How do you grip a surface that mixes flat tryptophan rings and an aliphatic patch with exposed backbone and charged carboxylates? A binder has to cover the greasy parts while replacing the hydrogen bonds that the polar parts make with water. The target here is a bacterial protein annotated as Pathogenicity locus, and the binder is an antibody Fv.

Target sequence: MFFMKALEKHKTFTQIPTIGPSLAQDLIDLGFIDIHQLKGKDPQKLYDQFCKLKKQKVDRCVLYAFRLVVYFASHKKKDPKKLKWWAFKD

Starting Fv: VH: EVQLQQSGPELEKPGASVKISCMASGYTFTIYPMNWVKQSNGKSLEWIGNILSFNDNIRYNQKFKDKATLTVDKSSSTAYMQLKSLTSEDSAVYYCARDLGPRIFDIVMEYWGQGTSVTVSS VL: DIVMTQSPATLSVTPGDRVSLSCRASQSVRSFLHWYQQKSHESPRLLIKYASQTGIPSRFSGSGSGSDFTLSINSVEPEDVGVYYCQNGYSLITTFGSGTKLEIK

However plausible they look, the structures and binding effects below are all predictions, not measurements. Numbering is sequential along each chain. Binder residues carry HC (heavy chain) or LC (light chain), and all others are the target's.

The starting design is our first lead. Its CDR-H3 spans the site, touching the T18 to S22 stretch, the hydrophobic F50, C61 and V62, and the tryptophans W85 and W86. CDR-H2 reaches D59 and the tryptophans, while the light chain meets the helix beginning at P21.

With LC F32G/Y50F, predicted affinity falls sharply. In the lead, LC F32 lies against H10, P21, S22 and Q25, and LC Y50 rests on P21. The mutant cannot be placed reliably on the target. Deleting a whole ring seems more damaging than deleting a hydroxyl, but the two effects are not separated.

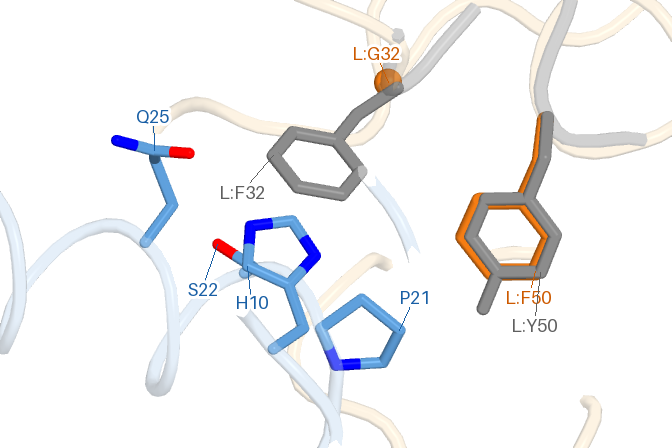
LC F32G/Y50F laid onto the lead's pose, with old side chains in gray, new ones in orange, and target H10, P21, S22 and Q25 in blue. Dashes in these pictures mark polar contacts in a single prediction; the description keeps to bonds found in a majority of the models.

HC F54V/P102R is predicted to bind much more weakly. Both original residues touch W86, and the backbone of HC P102 hydrogen-bonds to W85. No dependable complex emerges. Valine offers less surface than phenylalanine, and arginine removes proline's restraint on the loop, so either could contribute.

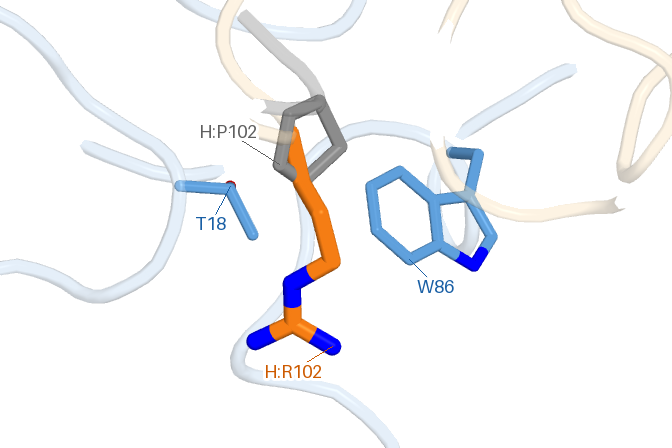
HC P102R beside target T18 and W86.

HC D106Y/LC F32V is predicted to impair binding severely. HC D106 normally sits against G20, P21 and S22 and hydrogen-bonds to the S22 backbone, a natural job for a carboxylate at the start of a helix. Tyrosine is bulky and neutral, while valine shrinks the neighbouring LC contact. The new binding mode is too uncertain to show which matters more.

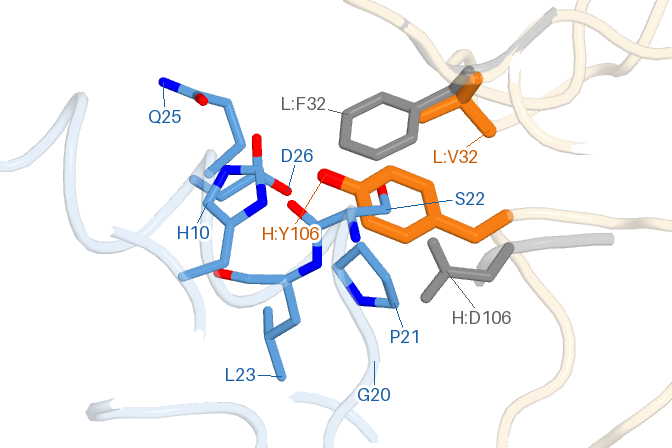
HC D106Y/LC F32V overlaid on the lead's pose, near target H10, G20, P21, S22 and Q25.

For HC P102R/LC S52G, predicted affinity drops steeply. LC S52 only grazes F3, whereas HC P102 engages both tryptophans. There is no trustworthy new pose, but suspicion falls on the recurring arginine.

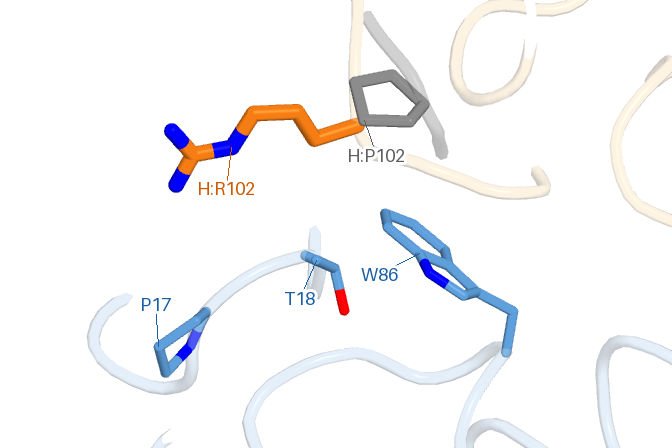
HC P102R with target P17, T18 and W86.

HC P102R/LC F32Y is also predicted to bind far more weakly. Tyrosine preserves the ring facing P21, S22 and Q25, yet the docking is unresolved. Every mutant carrying HC P102R behaves this way, which implicates it without testing it alone.

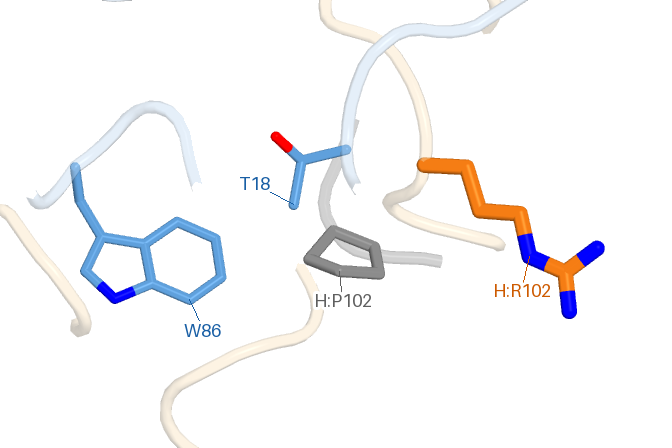
HC P102R superimposed on the lead's pose, by target T18 and W86.

HC R103Y is predicted to improve binding and becomes the current lead. Arginine touches T18 and G20, and tyrosine keeps both while adding I19. A flat ring plausibly fits well over this loop, where glycine leaves the backbone accessible. Elsewhere, HC F54 gains K89 and HC N55 gains C61 and a hydrogen bond to D59, while LC L92 loses V58.

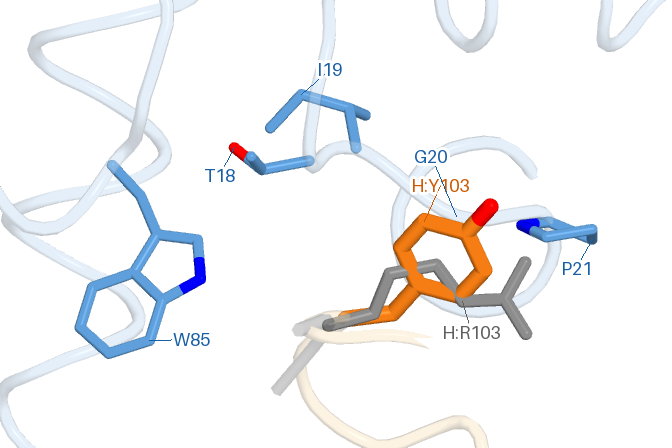
HC R103Y among target T18, I19, G20, P21 and W85.

On that background, predicted affinity falls with HC I31L/LC Y50N. HC I31 had touched W86 and LC Y50 had touched P21, but neither replacement holds a lasting contact. The Fv shifts, taking HC F54 off W85 and K89 and breaking the bond from HC N55 to D59. New contacts elsewhere apparently fail to compensate.

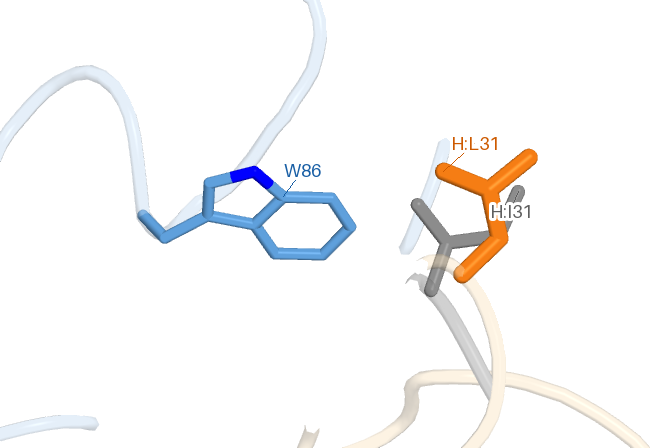
HC I31L near target W86, with the old binder laid onto the new pose.

HC F54V leaves predicted affinity about the same and is not kept. Phenylalanine reaches W85, W86 and K89, and valine only W86. HC N55 and HC N57 lose their hydrogen bonds to D59, but HC R59 gains a salt bridge to it, perhaps offsetting the losses. This tolerance further implicates HC P102R in the earlier pair.

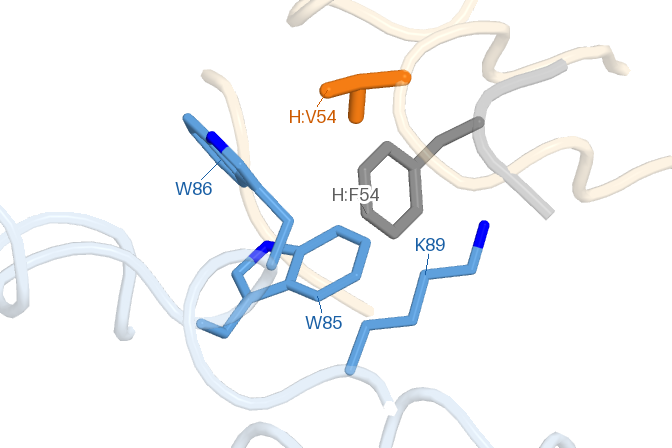
HC F54V facing target W85, W86 and K89.

LC Y50S is predicted to impair binding greatly. Serine loses hold of P21, and the Fv shifts, shedding the same CDR-H2 contacts as in the mutant containing LC Y50N. An aromatic ring against this proline probably helps orient the whole binder. The contacts do not explain why this loss is the larger one.

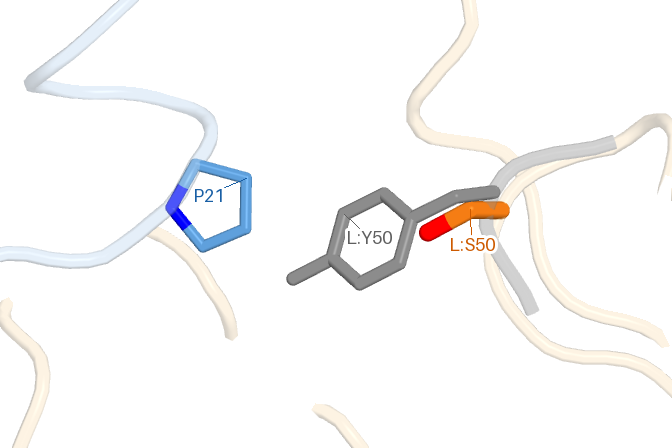
LC Y50S opposite target P21.

With HC N57E/D106S, predicted affinity plunges. In the current lead, HC N57 hydrogen-bonds to D59 and HC D106 to both the backbone and side chain of S22. The mutant has no well-defined placement. Glutamate may repel D59, and serine gives up the charge at the helix start.

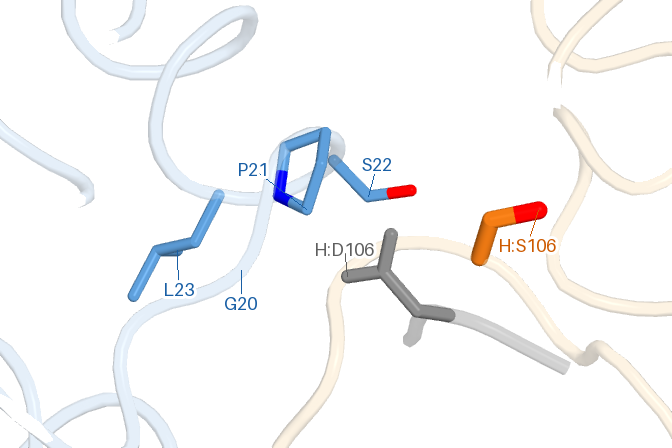
HC D106S mapped onto the lead's pose, with target G20, P21, S22 and L23.

HC L100Y/F105Y is predicted to bind more tightly, and both substitutions join the current lead. HC L100 had no persistent contact, and its replacement just brushes P21. HC Y105 keeps the phenylalanine's contacts with F50 and V62 but loses V58. These small differences do not explain the gain, and neither substitution can claim it alone.

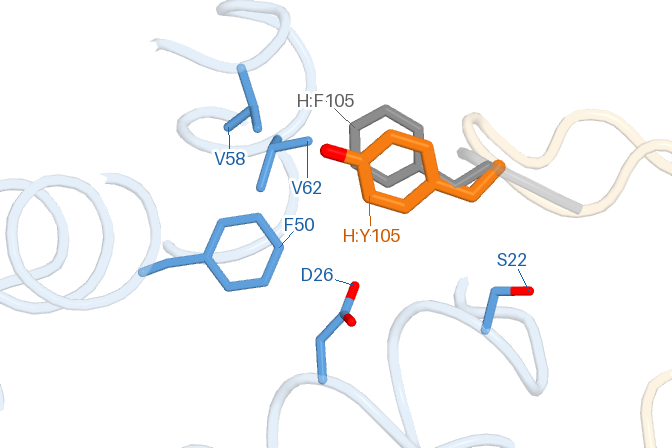
HC F105Y amid target S22, D26, F50, V58 and V62.

Predicted affinity hardly moves with HC N57S/LC Q53E, so the current lead stands. Serine reproduces asparagine's packing and hydrogen bond with D59, suggesting that a smaller polar group suffices. LC E53 makes only glancing contact with K5 and L7, where glutamine had nothing stable.

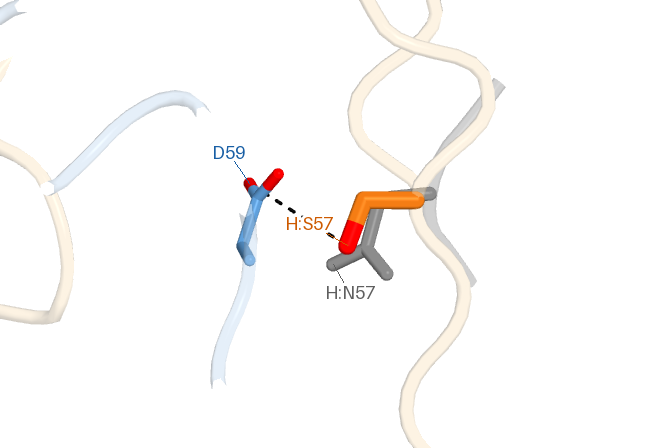
HC N57S next to target D59.

With HC P33Y/N57S, predicted affinity rises, and the pair is carried forward. HC P33 had no regular partner on the target, whereas tyrosine reaches D59 and hydrogen-bonds to it. HC S57 still touches D59, without asparagine's hydrogen bond, and HC Y105 gains one to the D59 backbone. Since HC N57S also appears in a neutral mutant, the new tyrosine is the likelier contributor, though the two may cooperate.

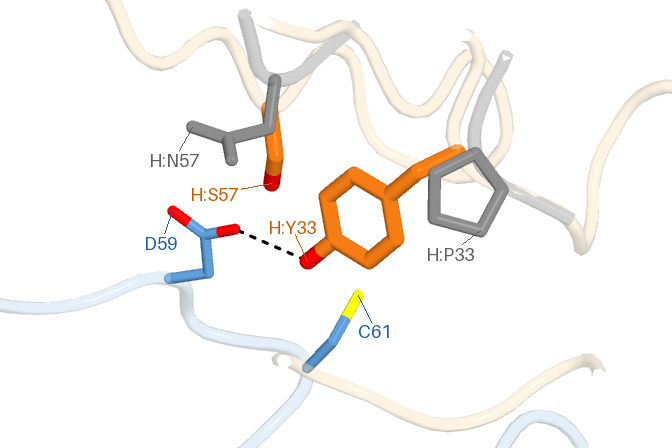
HC P33Y/N57S around target D59 and C61.

HC Y33K/S57T is predicted to bind more weakly. Lysine might seem a natural partner for D59, but it forms no stable contact and the tyrosine's hydrogen bond disappears. Threonine does bond to D59. However, HC Y105, while picking up K54, loses V62 and its hydrogen bonds to S22 and D59. Geometry seems to count for more here than opposite charge.

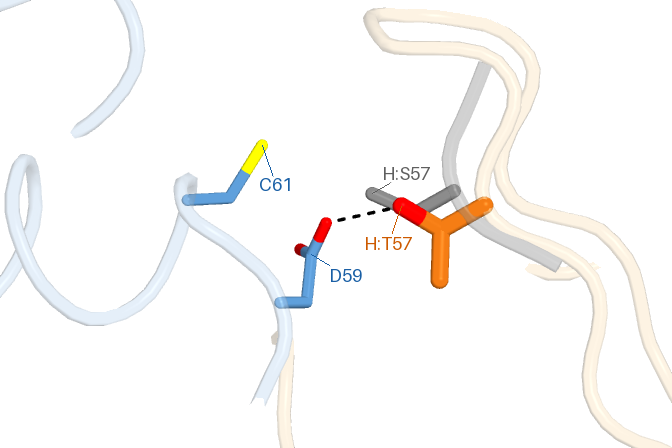
HC S57T alongside target D59 and C61.

HC P102T/D106N brings a large fall in predicted affinity. Threonine preserves proline's contacts with W85 and W86. Asparagine still bonds to the S22 side chain, but loses aspartate's backbone hydrogen bond and its packing against G20 and S22. That points toward the carboxylate, although a looser loop without proline could also cost something.

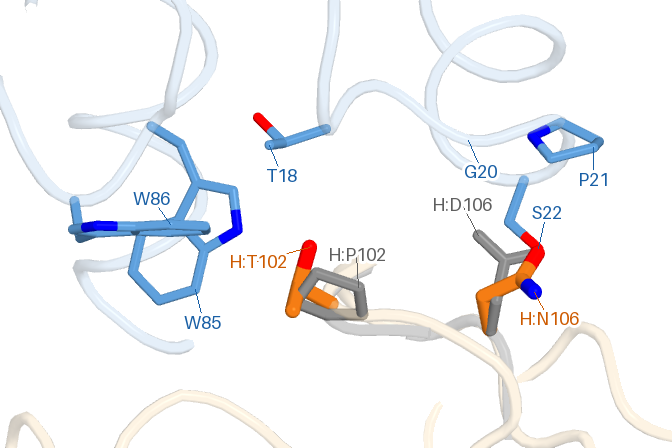
HC P102T/D106N with target T18, G20, P21, S22, W85 and W86.

HC Y100P/LC F32Y is predicted to impair binding heavily. LC Y32 retains P21, S22 and Q25 and even adds a hydrogen bond to the P21 backbone. HC P100 loses the tyrosine's faint touch on P21, and HC D106 comes off G20. These changes scarcely account for so large a drop. Proline may distort CDR-H3, or the added hydroxyl may crowd the site.

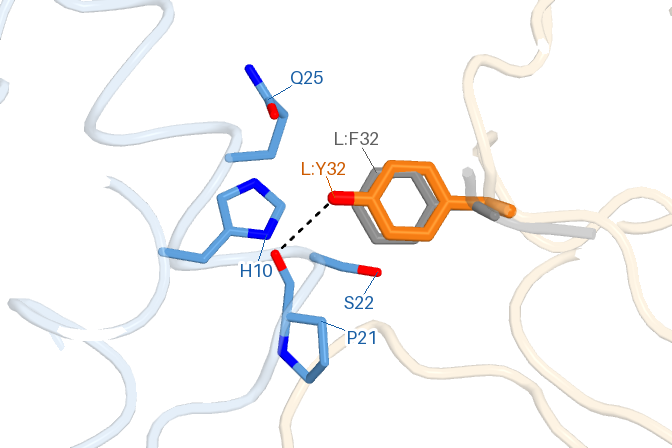
LC F32Y against target H10, P21, S22 and Q25.

LC S31D/L92T is predicted to bind about as well as the current lead and is not adopted. Aspartate gives a previously idle position a salt bridge to K9. Threonine, though, only skims Q56, where leucine lay against both K54 and Q56, and HC S57 loses D59. Gain and loss may cancel, or both may be minor.

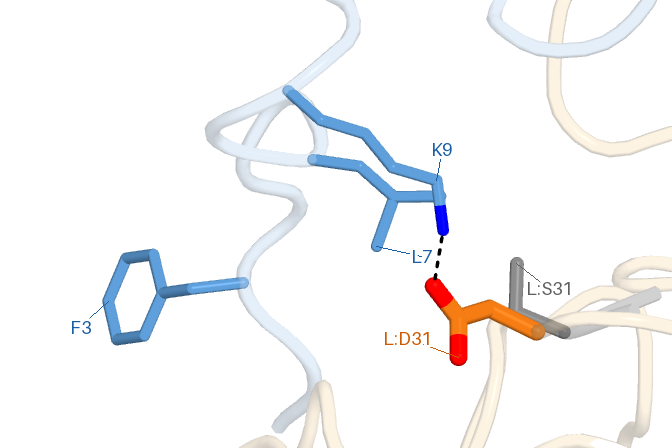
LC S31D near target F3, L7 and K9.

The best design overall carries HC P33Y/N57S/L100Y/R103Y/F105Y with the original light chain. Its interface is modelled with confidence, and it is predicted to bind far more tightly than the start.

Final Fv: VH: EVQLQQSGPELEKPGASVKISCMASGYTFTIYYMNWVKQSNGKSLEWIGNILSFNDSIRYNQKFKDKATLTVDKSSSTAYMQLKSLTSEDSAVYYCARDYGPYIYDIVMEYWGQGTSVTVSS VL: DIVMTQSPATLSVTPGDRVSLSCRASQSVRSFLHWYQQKSHESPRLLIKYASQTGIPSRFSGSGSGSDFTLSINSVEPEDVGVYYCQNGYSLITTFGSGTKLEIK

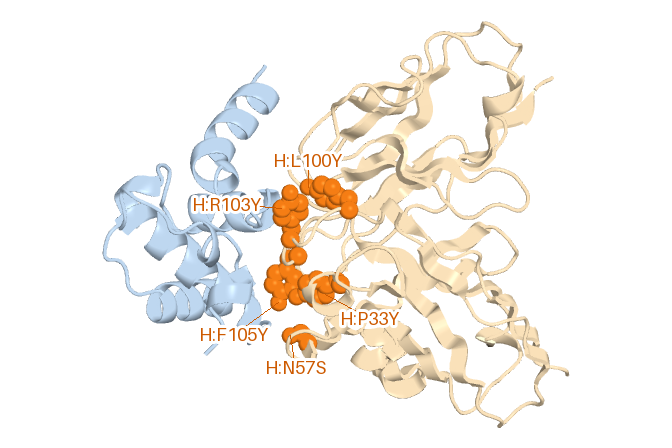
The whole final complex, with the target in pale blue, the binder in pale orange and the substituted side chains as orange spheres.

For this target, the predictions favor a tyrosine-rich CDR-H3: HC Y103 over T18 to G20, and HC Y105, introduced together with HC Y100, against F50, V62 and the D59 backbone. Around these, they favor keeping HC P102 at the tryptophans and the HC D106 carboxylate at S22. D59 is best served by neutral hydrogen-bond donors, with HC Y33 accompanied by a small polar residue at HC 57. Around P21, the preference is for the aromatic rings of LC F32 and LC Y50. The hydrophobic contacts of HC I104 and the LC R30 salt bridge to D29 persist but are untested, while HC 54 tolerates valine.

The changes to avoid, by the same predictions, are small polar residues at LC 50, arginine at HC 102 and any of the tested replacements for HC D106 or LC F32. Lysine at HC 33, glutamate at HC 57 and proline at HC 100 are also suspect. Apart from LC Y50S, those warnings all rest on paired substitutions.